The starting design is an 81-residue minibinder that sits edge-on against zebrafish NUDT18, an 8-oxo-dGDP phosphatase, pairing its second strand with a target strand while its sheet covers a neighboring helix. All structures and binding outcomes here are computed predictions, not measurements.

Target: MDSQSSILEENLEKILRGEGLEFDSVAEQVDPVTLRKNVCYIVGAVIFNSKEEVLMVQEAKRECYGRWYLPAGRMEECESILEALQREVREEAGIDCQPITLLLVQEQGPRWVRFIFLAEETGGSLKTTAEADDESLQAHWWDRKSPLPLRAHDILSLIDAGLKYRRNPWFPVTQPVDFPCHVVCQRLFLTFISSRADADDRLWLLMSNNNTSHHPRLPIVVSFRTYISKAVSKLIEDCMPSSYISVHIRGILGVQHNGRIPGKTDGICFNTLVLLENTEEGAEIGSPPSLETDCYRWQEVTNQGLKAKIIERIKDGSVLPFQSL

Starting binder: SEKVHITIIVEGSPEEIREFLKRVSEIAKGIPLWVNVMRLGNQVYIVIKGDPEEVKKLAEEILRIARELGLKVEVEIEVEK

The two are predicted to dock like this:
């Protein structure tokens, strides 16, 4: 086992655990994003009490006055994603919270991202109508059954996801980690699995042939001008000459963000799990697609333990969901 | 030379999506176009690149399949040089 293979395997394990990696320079020339100028990040919380009632806030804004929603709001400058979540829950509901895990990452249009968390109450006290302000009128534990005038019904599936995760988690705890990034991008865990009736599965990863690094690295695609999910197609187009390529974006292994220097570290790196698959029913590909460029190569994962972990995440769908709206 | 990217976005139930993907694969293979099919949850993105006339023909057939299956559809068009 050579030292480059060992470093790669260690880095892959870190990403699978949601620990993240130091962000590498990107090959594309893209200006840094700036919070509140050309990107908008939203945080939202699903919090249950011991009766499995969900924390709700009554909206004070004119457009939805008196209607109820999850605690949620826009990230501010110089905040981490977790700090923004805790601030919004405190401001709107009067509750201190500890994030447990991301439940869902959503995107809408090229520059809007929403982070939905499962979290737990750790202190504070529910905001009462006597404490009403521009942030919210009051907060309440909702039994999820009594009639309640909702601002929007999109939160019902989020609440259900939080309840299901709390009872039976189906992906590892995934929290944003403190690594700076200047663009909105994905680090791609792009996989190909060869399945044969008479042999164990074989697994390949697409790797970058970046000469600025002493060890192999996962590819990075930048999403500044398009939907984040669509950027995967750009990489496929750049390196795979096959006329027909089918992929399944499984979800997110981790989220990297720092936010400490406005206009320089306002970006986000998503570590995204992608399966390259053949859409012919029952047909299997023995080798990964040919590559037209020197910028990438296929790397087989020969460590049996690591291979098994990656394949399990793919087949069981044990990843943080990602949704385009 | 001038190329066209069309992105067709469909959304439906898991069973509708499975049937859609099967039928798309049957008509999209072996055509002189670049076709990338991306699944994300209950959405499918089909990116087609190539000669404008050939892209239009394939896109119309894919849209016909989506309509037959009752899928929700959105289309984006880009021109690249």
């Amino acid at each position: 086992m050579d030292s480059q293979s060992s470093i790669l395997e260690e880095n892959l394990e870190k990403i699978l655990r949601g620990e993240g990696l130091e962000f590498d320079s990107v090959a594309e020339q893209v200006d840094p994003v700036t919070l509140r100028k050309n990107v908008c990040y939203i945080v939202g919380a699903v919090i249950f009490n011991s009766k499995e009632e969900v924390l709700m806030v009554q909206e004070a804004k004119r457009e939805c006055y008196g209607r109820w929603y999850l605690p949620a709001g826009r990230m501010e400058e110089c905040e981490s994603i977790l700090e923004a979540l805790q601030r919004e829950v405190r401001e709107e509901a009067g509750i201190d919270c500890q994030p447990i895990t991301l439940l869902l990452v959503q995107e809408q249009g090229p520059r809007w991202v929403r982070f939905i968390f499962l979290a737990e109450e750790t202190g504070g006290s529910l905001k009462t109508t006597a404490e009403a302000d521009d942030e919210s009128l009051q907060a309440h534990w909702w039994d999820r059954k009594s009639p309640l005038p909702l601002r929007a019904h999109d939160i019902l599936s989020l609440i259900d996801a939080g309840l299901k995760y709390r009872r039976n988690p189906w992906f590892p705890v995934t929290q944003p980690v403190d690594f700076p990034c200047h663009v909105v991008c994905q680090r791609l865990f792009l996989t190909f699995i060869s399945s044969r009736a008479d042999a164990d599965d074989r697994l390949w990863l697409l790797m970058s042939n970046n000469n600025t690094s002493h060890h192999p690295r996962l590819p990075i695609v930048v999403s500044f001008r398009t939907y984040i999910s669509k950027a995967v197609s750009k990489l496929i187009e750049d390196c795979m000459p096959s006329s027909y390529i089918s992929v399944h974006i499984r979800g997110i292994l981790g989220v990297q963000h720092n936010g400490r220097i406005p206009g320089k570290t306002d970006g986000i790196c998503f570590n995204t799990l992608v399966l390259l698959e053949n859409t012919e029913e029952g047909a299997e590909i023995g080798s990964p697609p040919s590559l037209e460029t020197d910028c990438y190569r296929w790397q087989e994962v020969t460590n049996q333990g690591l291979k098994a972990k990656i394949i399990e995440r793919i087949k069981d769908g044990s990843v943080l969901p990602f949704q385009s709206l | 030379s001038e190329k066209v990217h069309i992105t067709i976005i469909v959304e439906g139930s898991p069973e509708e999506i499975r049937e859609f993907l099967k039928r798309v694969s049957e008509i999209a293979k072996g055509i002189p176009l670049w076709v990338n099919v991306m699944r994300l949850g209950n959405q499918v993105y089909i990116v087609i690149k190539g000669d404008p006339e050939e892209v239009k023909k394939l896109a119309e057939e894919i849209l016909r399949i989506a309509r037959e299956l009752g899928l929700k559809v959105e289309v984006e068009i880009e021109v690249e040089k």

Binder V35, V37 and R39 form a ladder of backbone hydrogen bonds with target S243, I245, V247 and I249. The alternating binder side chains, W34, N36 and M38, face the target helix, where hydrophobic I236 lies between the charges of K230 and E237. Each step mutates the baseline, the best design so far.

## Step 1: E76V

Binder E76, on the fourth strand, forms a salt bridge with target K230. With valine here, the design is predicted to bind slightly more weakly, so glutamate stays. V76 finds no lasting partner, and binder T7 also loses its hold on target K230, suggesting that the acid helps position the lysine.

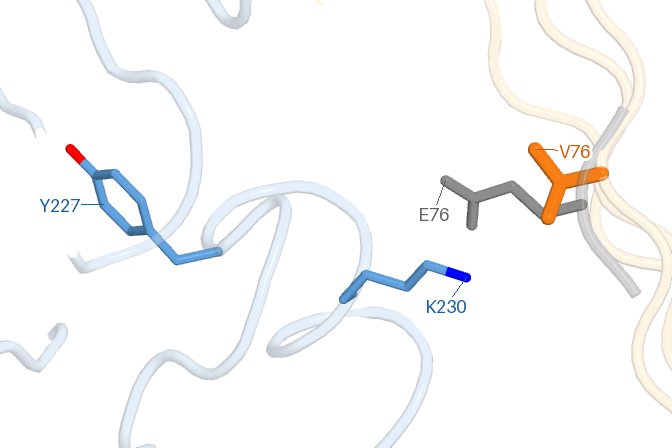
E76V near target Y227 and K230, with the old side chain in gray, the new one in orange and target residues in blue. Each close-up shows one of several predicted models, with close polar atoms joined by dashes; only those that persist from model to model count as bonds in the text.

## Step 2: L33F

Binder L33, in the loop leading into the pairing strand, only grazes target S243. The phenylalanine variant is a far poorer predicted binder and is dropped. It cannot be placed reliably on the target, so contacts offer no explanation. Possibly the larger ring disturbs the binder's own packing.

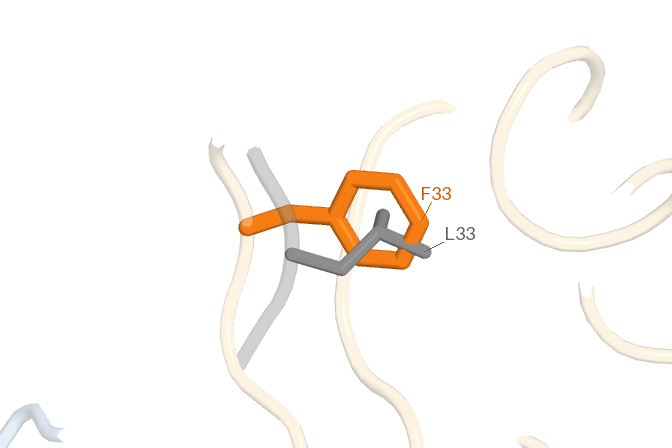
L33F, with no target residue close enough to be drawn.

## Step 3: I31S

In the same binder loop, I31 also just brushes target S243. Swapping it for a small, polar serine leaves predicted binding about the same, and the baseline stands. S31 remains equally marginal, which suggests that the interface depends little on direct contact from this position.

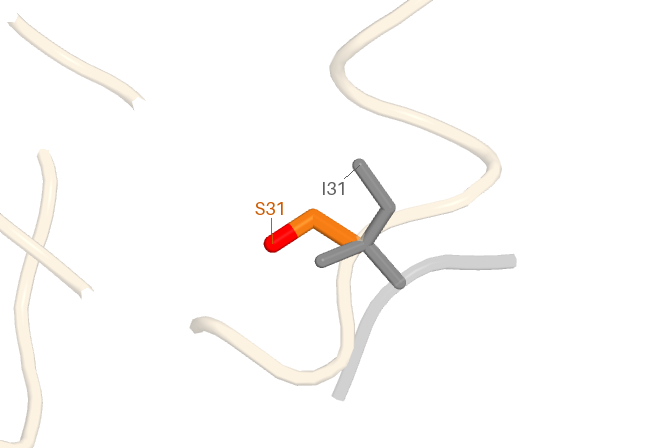
I31S, with no target residue near enough to show.

## Step 4: I31L

Binder I31, with its glancing contact to target S243, now becomes leucine, which is the same size but differently branched. This design is predicted to bind more tightly and becomes the baseline. The contacts do not explain why: L31 has no persistent target partner, and binder H5 loses its hydrogen bond to target E237. Leucine may simply suit the loop's shape better.

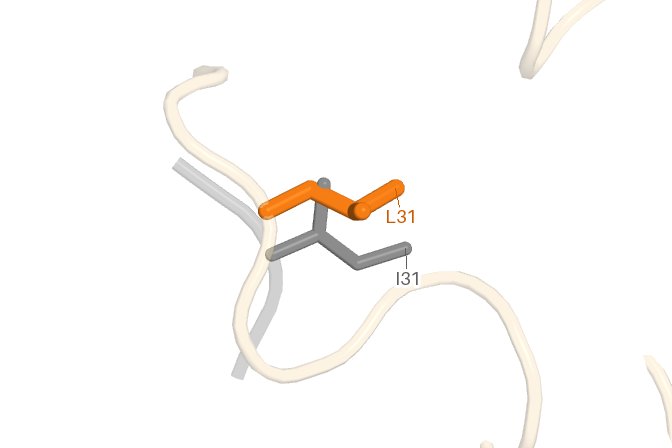
I31L, with no target residue within drawing range.

## Step 5: H5E

On the binder's first strand, H5 now only skims target E237. Glutamate makes no appreciable difference to predicted binding and is not kept. E5 forms a salt bridge with target K230 while binder E76 loses its own, so one acid seems merely to stand in for another.

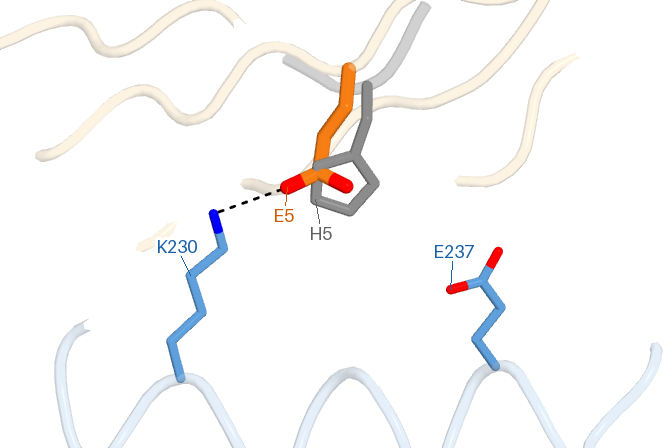
H5E alongside target K230 and E237.

## Step 6: N36T

Binder N36, in the middle of the pairing strand, rests against target I236 and hydrogen-bonds to target S233 and the backbone of I245. Threonine gives a poorer predicted binder and is set aside. T36 touches target S233 and I236 but makes neither hydrogen bond, and binder W34 loses contact with target I236 and E237. The likely cost is a hydroxyl partly buried without a partner across the interface.

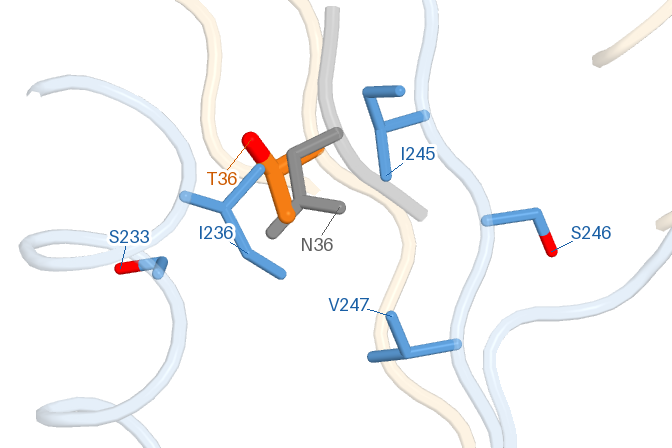
N36T among target S233, I236, I245, S246 and V247.

## Step 7: N36A

Alanine removes the amide of binder N36, and with it the means to bond to target S233 and I245. Predicted binding is essentially unchanged, so the baseline stays. A36 makes only faint contact with target I245. Apparently the asparagine's hydrogen bonds do little more than repay the cost of taking it out of water.

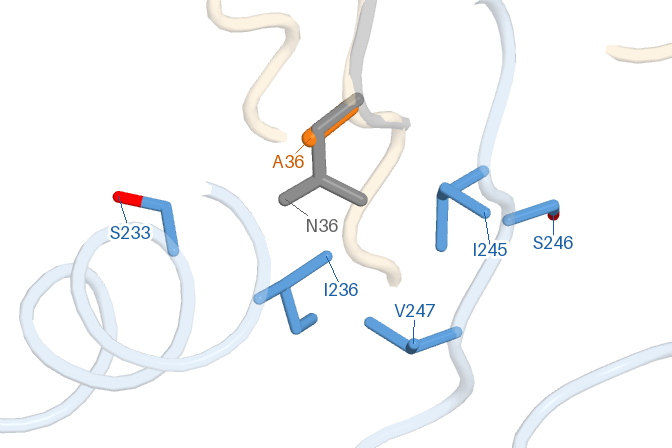
N36A with target S233, I236 and I245 through V247.

## Step 8: N36V

Valine, shaped like threonine but wholly nonpolar, next replaces binder N36 beside target S233, I236 and I245. The result is a better predicted binder, and N36V joins I31L in the baseline. V36 lies against target I236, and binder Y45 gains contact with target K230. A methyl in place of threonine's hydroxyl probably gives hydrophobic contact without the penalty of burying a polar group.

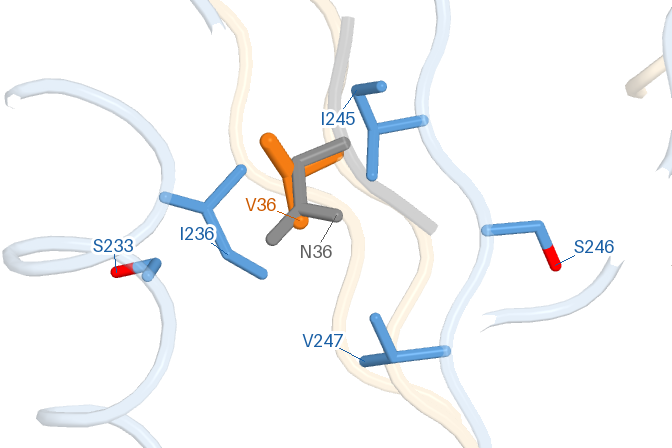
N36V beside target S233, I236 and the I245 to V247 segment.

## Step 9: W34M/V36A

Both mutations shrink side chains on the binder's pairing strand, where W34 covers target S233, I236 and E237, and V36 meets target I236. The pair is predicted to bind about as tightly as the baseline and is not carried forward. M34 touches target E237 and P241, A36 touches target S233 and I236, and binder V47 reaches target S233. Repacking may compensate for the lost bulk, though the two effects cannot be separated.

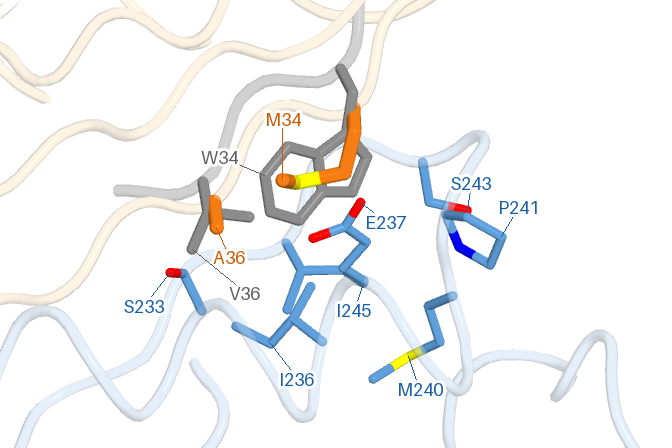
W34M/V36A with surrounding target residues, including S233, I236, E237 and P241.

## Step 10: Q43H/E74F

Binder Q43, on the third strand, leans on target S324 and hydrogen-bonds to its backbone, while E74, on the binder's fourth strand, hydrogen-bonds to target Y227. Predicted binding holds level, and neither mutation is kept. H43 scarcely reaches target S324, and F74 has no stable target contact. Gains elsewhere, including a salt bridge from binder E78 to target K230, may offset the losses.

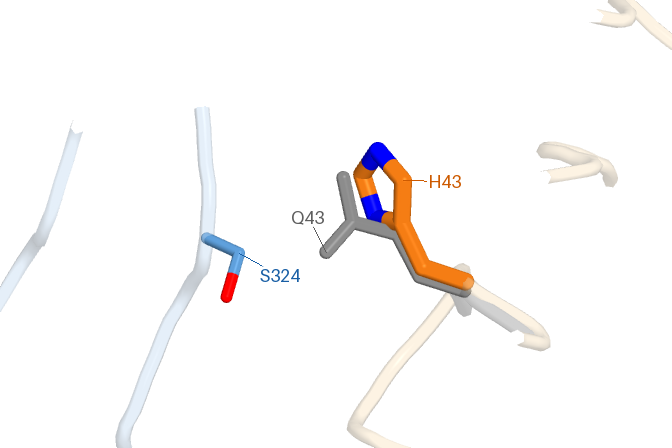
Q43H next to target S324.

## Step 11: M38I/Q43R

On the pairing strand, binder M38 contacts target K230, V232, S233 and V247, while binder Q43 holds the backbone of target S324. Together the mutations are predicted to make the design bind more tightly, and both enter the baseline. I38 trades target V232 for I249. R43 lies along target S324 and L325, hydrogen-bonding to the latter's backbone. Isoleucine's preference for strands and arginine's longer reach could both help, but this step cannot divide the credit.

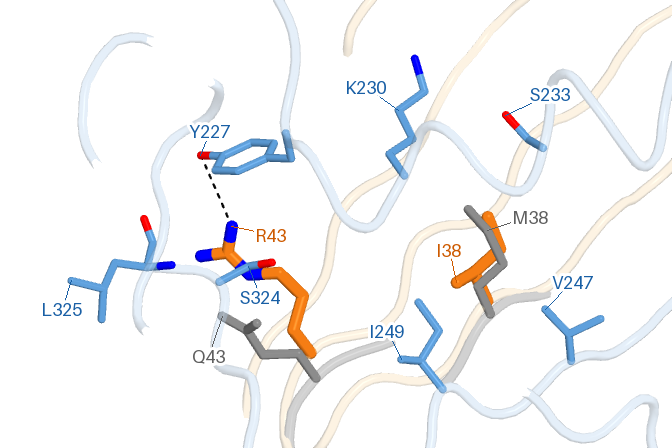
M38I/Q43R with target Y227, K230, S233, V247, I249, S324 and L325.

## Step 12: R43Q

Binder R43, which contacts target S324 and L325, returns to glutamine while binder I38 stays. The variant is predicted to bind slightly more weakly, so arginine is retained. Q43 bonds to the backbone of target S324 again but misses L325. This isolates a small benefit from arginine, plausibly from reaching the very end of the target chain.

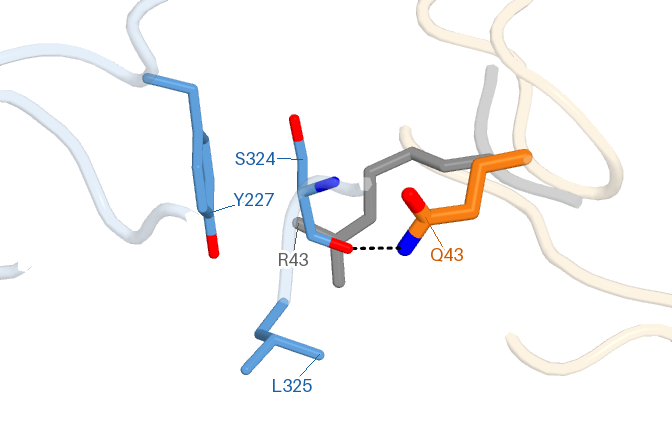
R43Q near target Y227, S324 and L325.

## Step 13: V35W

Binder V35 pairs through its backbone with target S243 and I245 and sits against target Y244. Tryptophan yields neither a better nor a poorer predicted binder, and valine stays. W35 preserves all those contacts, but binder A28 and V37 lose theirs with target Y244. The large ring seems to displace as much packing as it supplies.

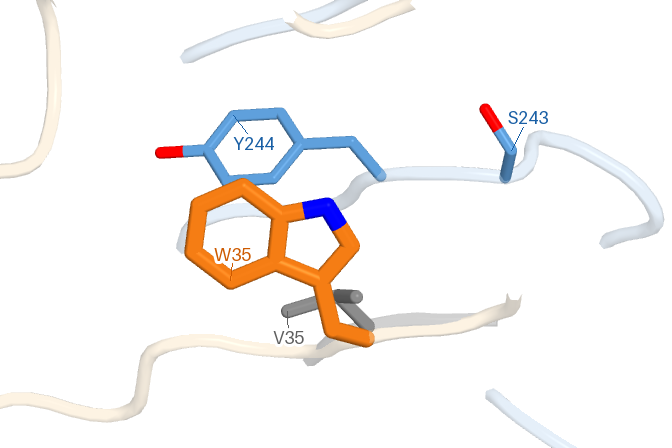
V35W beside target S243 and Y244.

## Step 14: R39W

Farther along the pairing strand, binder R39 makes backbone hydrogen bonds with target V247 and I249 and rests on target H248. With tryptophan, predicted binding is much the same, and the baseline is unchanged. W39 keeps the same contacts, suggesting that the backbone matters more here than the positive charge.

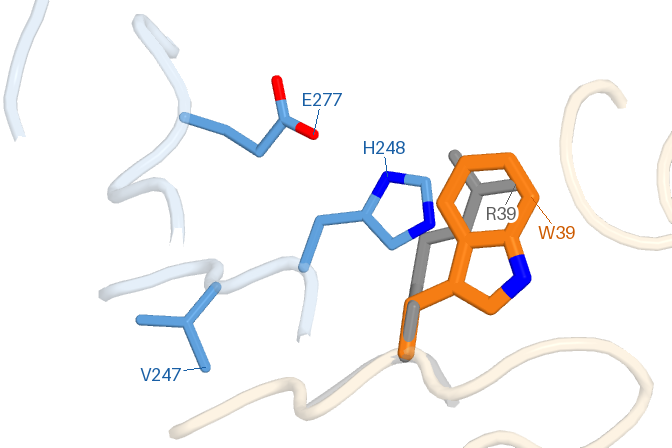
R39W with target V247, H248 and E277.

## The resulting design

The best design overall comes from step 11 and carries I31L/N36V/M38I/Q43R. It is predicted to bind far more tightly than the start, and its interface is modelled with confidence.

Final binder: SEKVHITIIVEGSPEEIREFLKRVSEIAKGLPLWVVVIRLGNRVYIVIKGDPEEVKKLAEEILRIARELGLKVEVEIEVEK

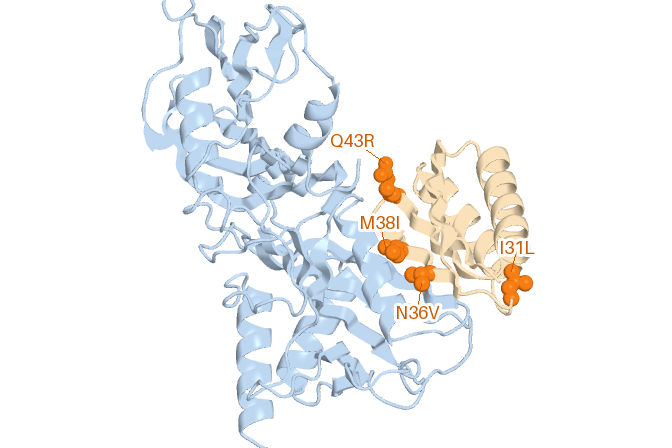
The whole final complex, with the target in pale blue, the binder in pale orange and the side chains that differ from the start as orange spheres.

## What this target wants

The predictions favor a binder edge strand whose positions 35, 37 and 39 pair with the target backbone from S243 to I249. Positions 35 and 39 tolerate tryptophan but gain nothing from it. Facing the target helix, they favor compact, branched hydrophobic side chains: valine at 36 against target I236 and, less certainly, isoleucine at 38 against target V247 and I249. Binder W34 and L40 extend this packing at either end.

Around that core, the predictions modestly favor an acid at binder position 76 for target K230 and arginine at 43 for the target's C-terminus. They also prefer leucine at binder position 31, although it makes no lasting target contact. The binder changes to avoid are threonine at 36, removing the acid at 76 with nothing to replace it and, above all, phenylalanine at 33.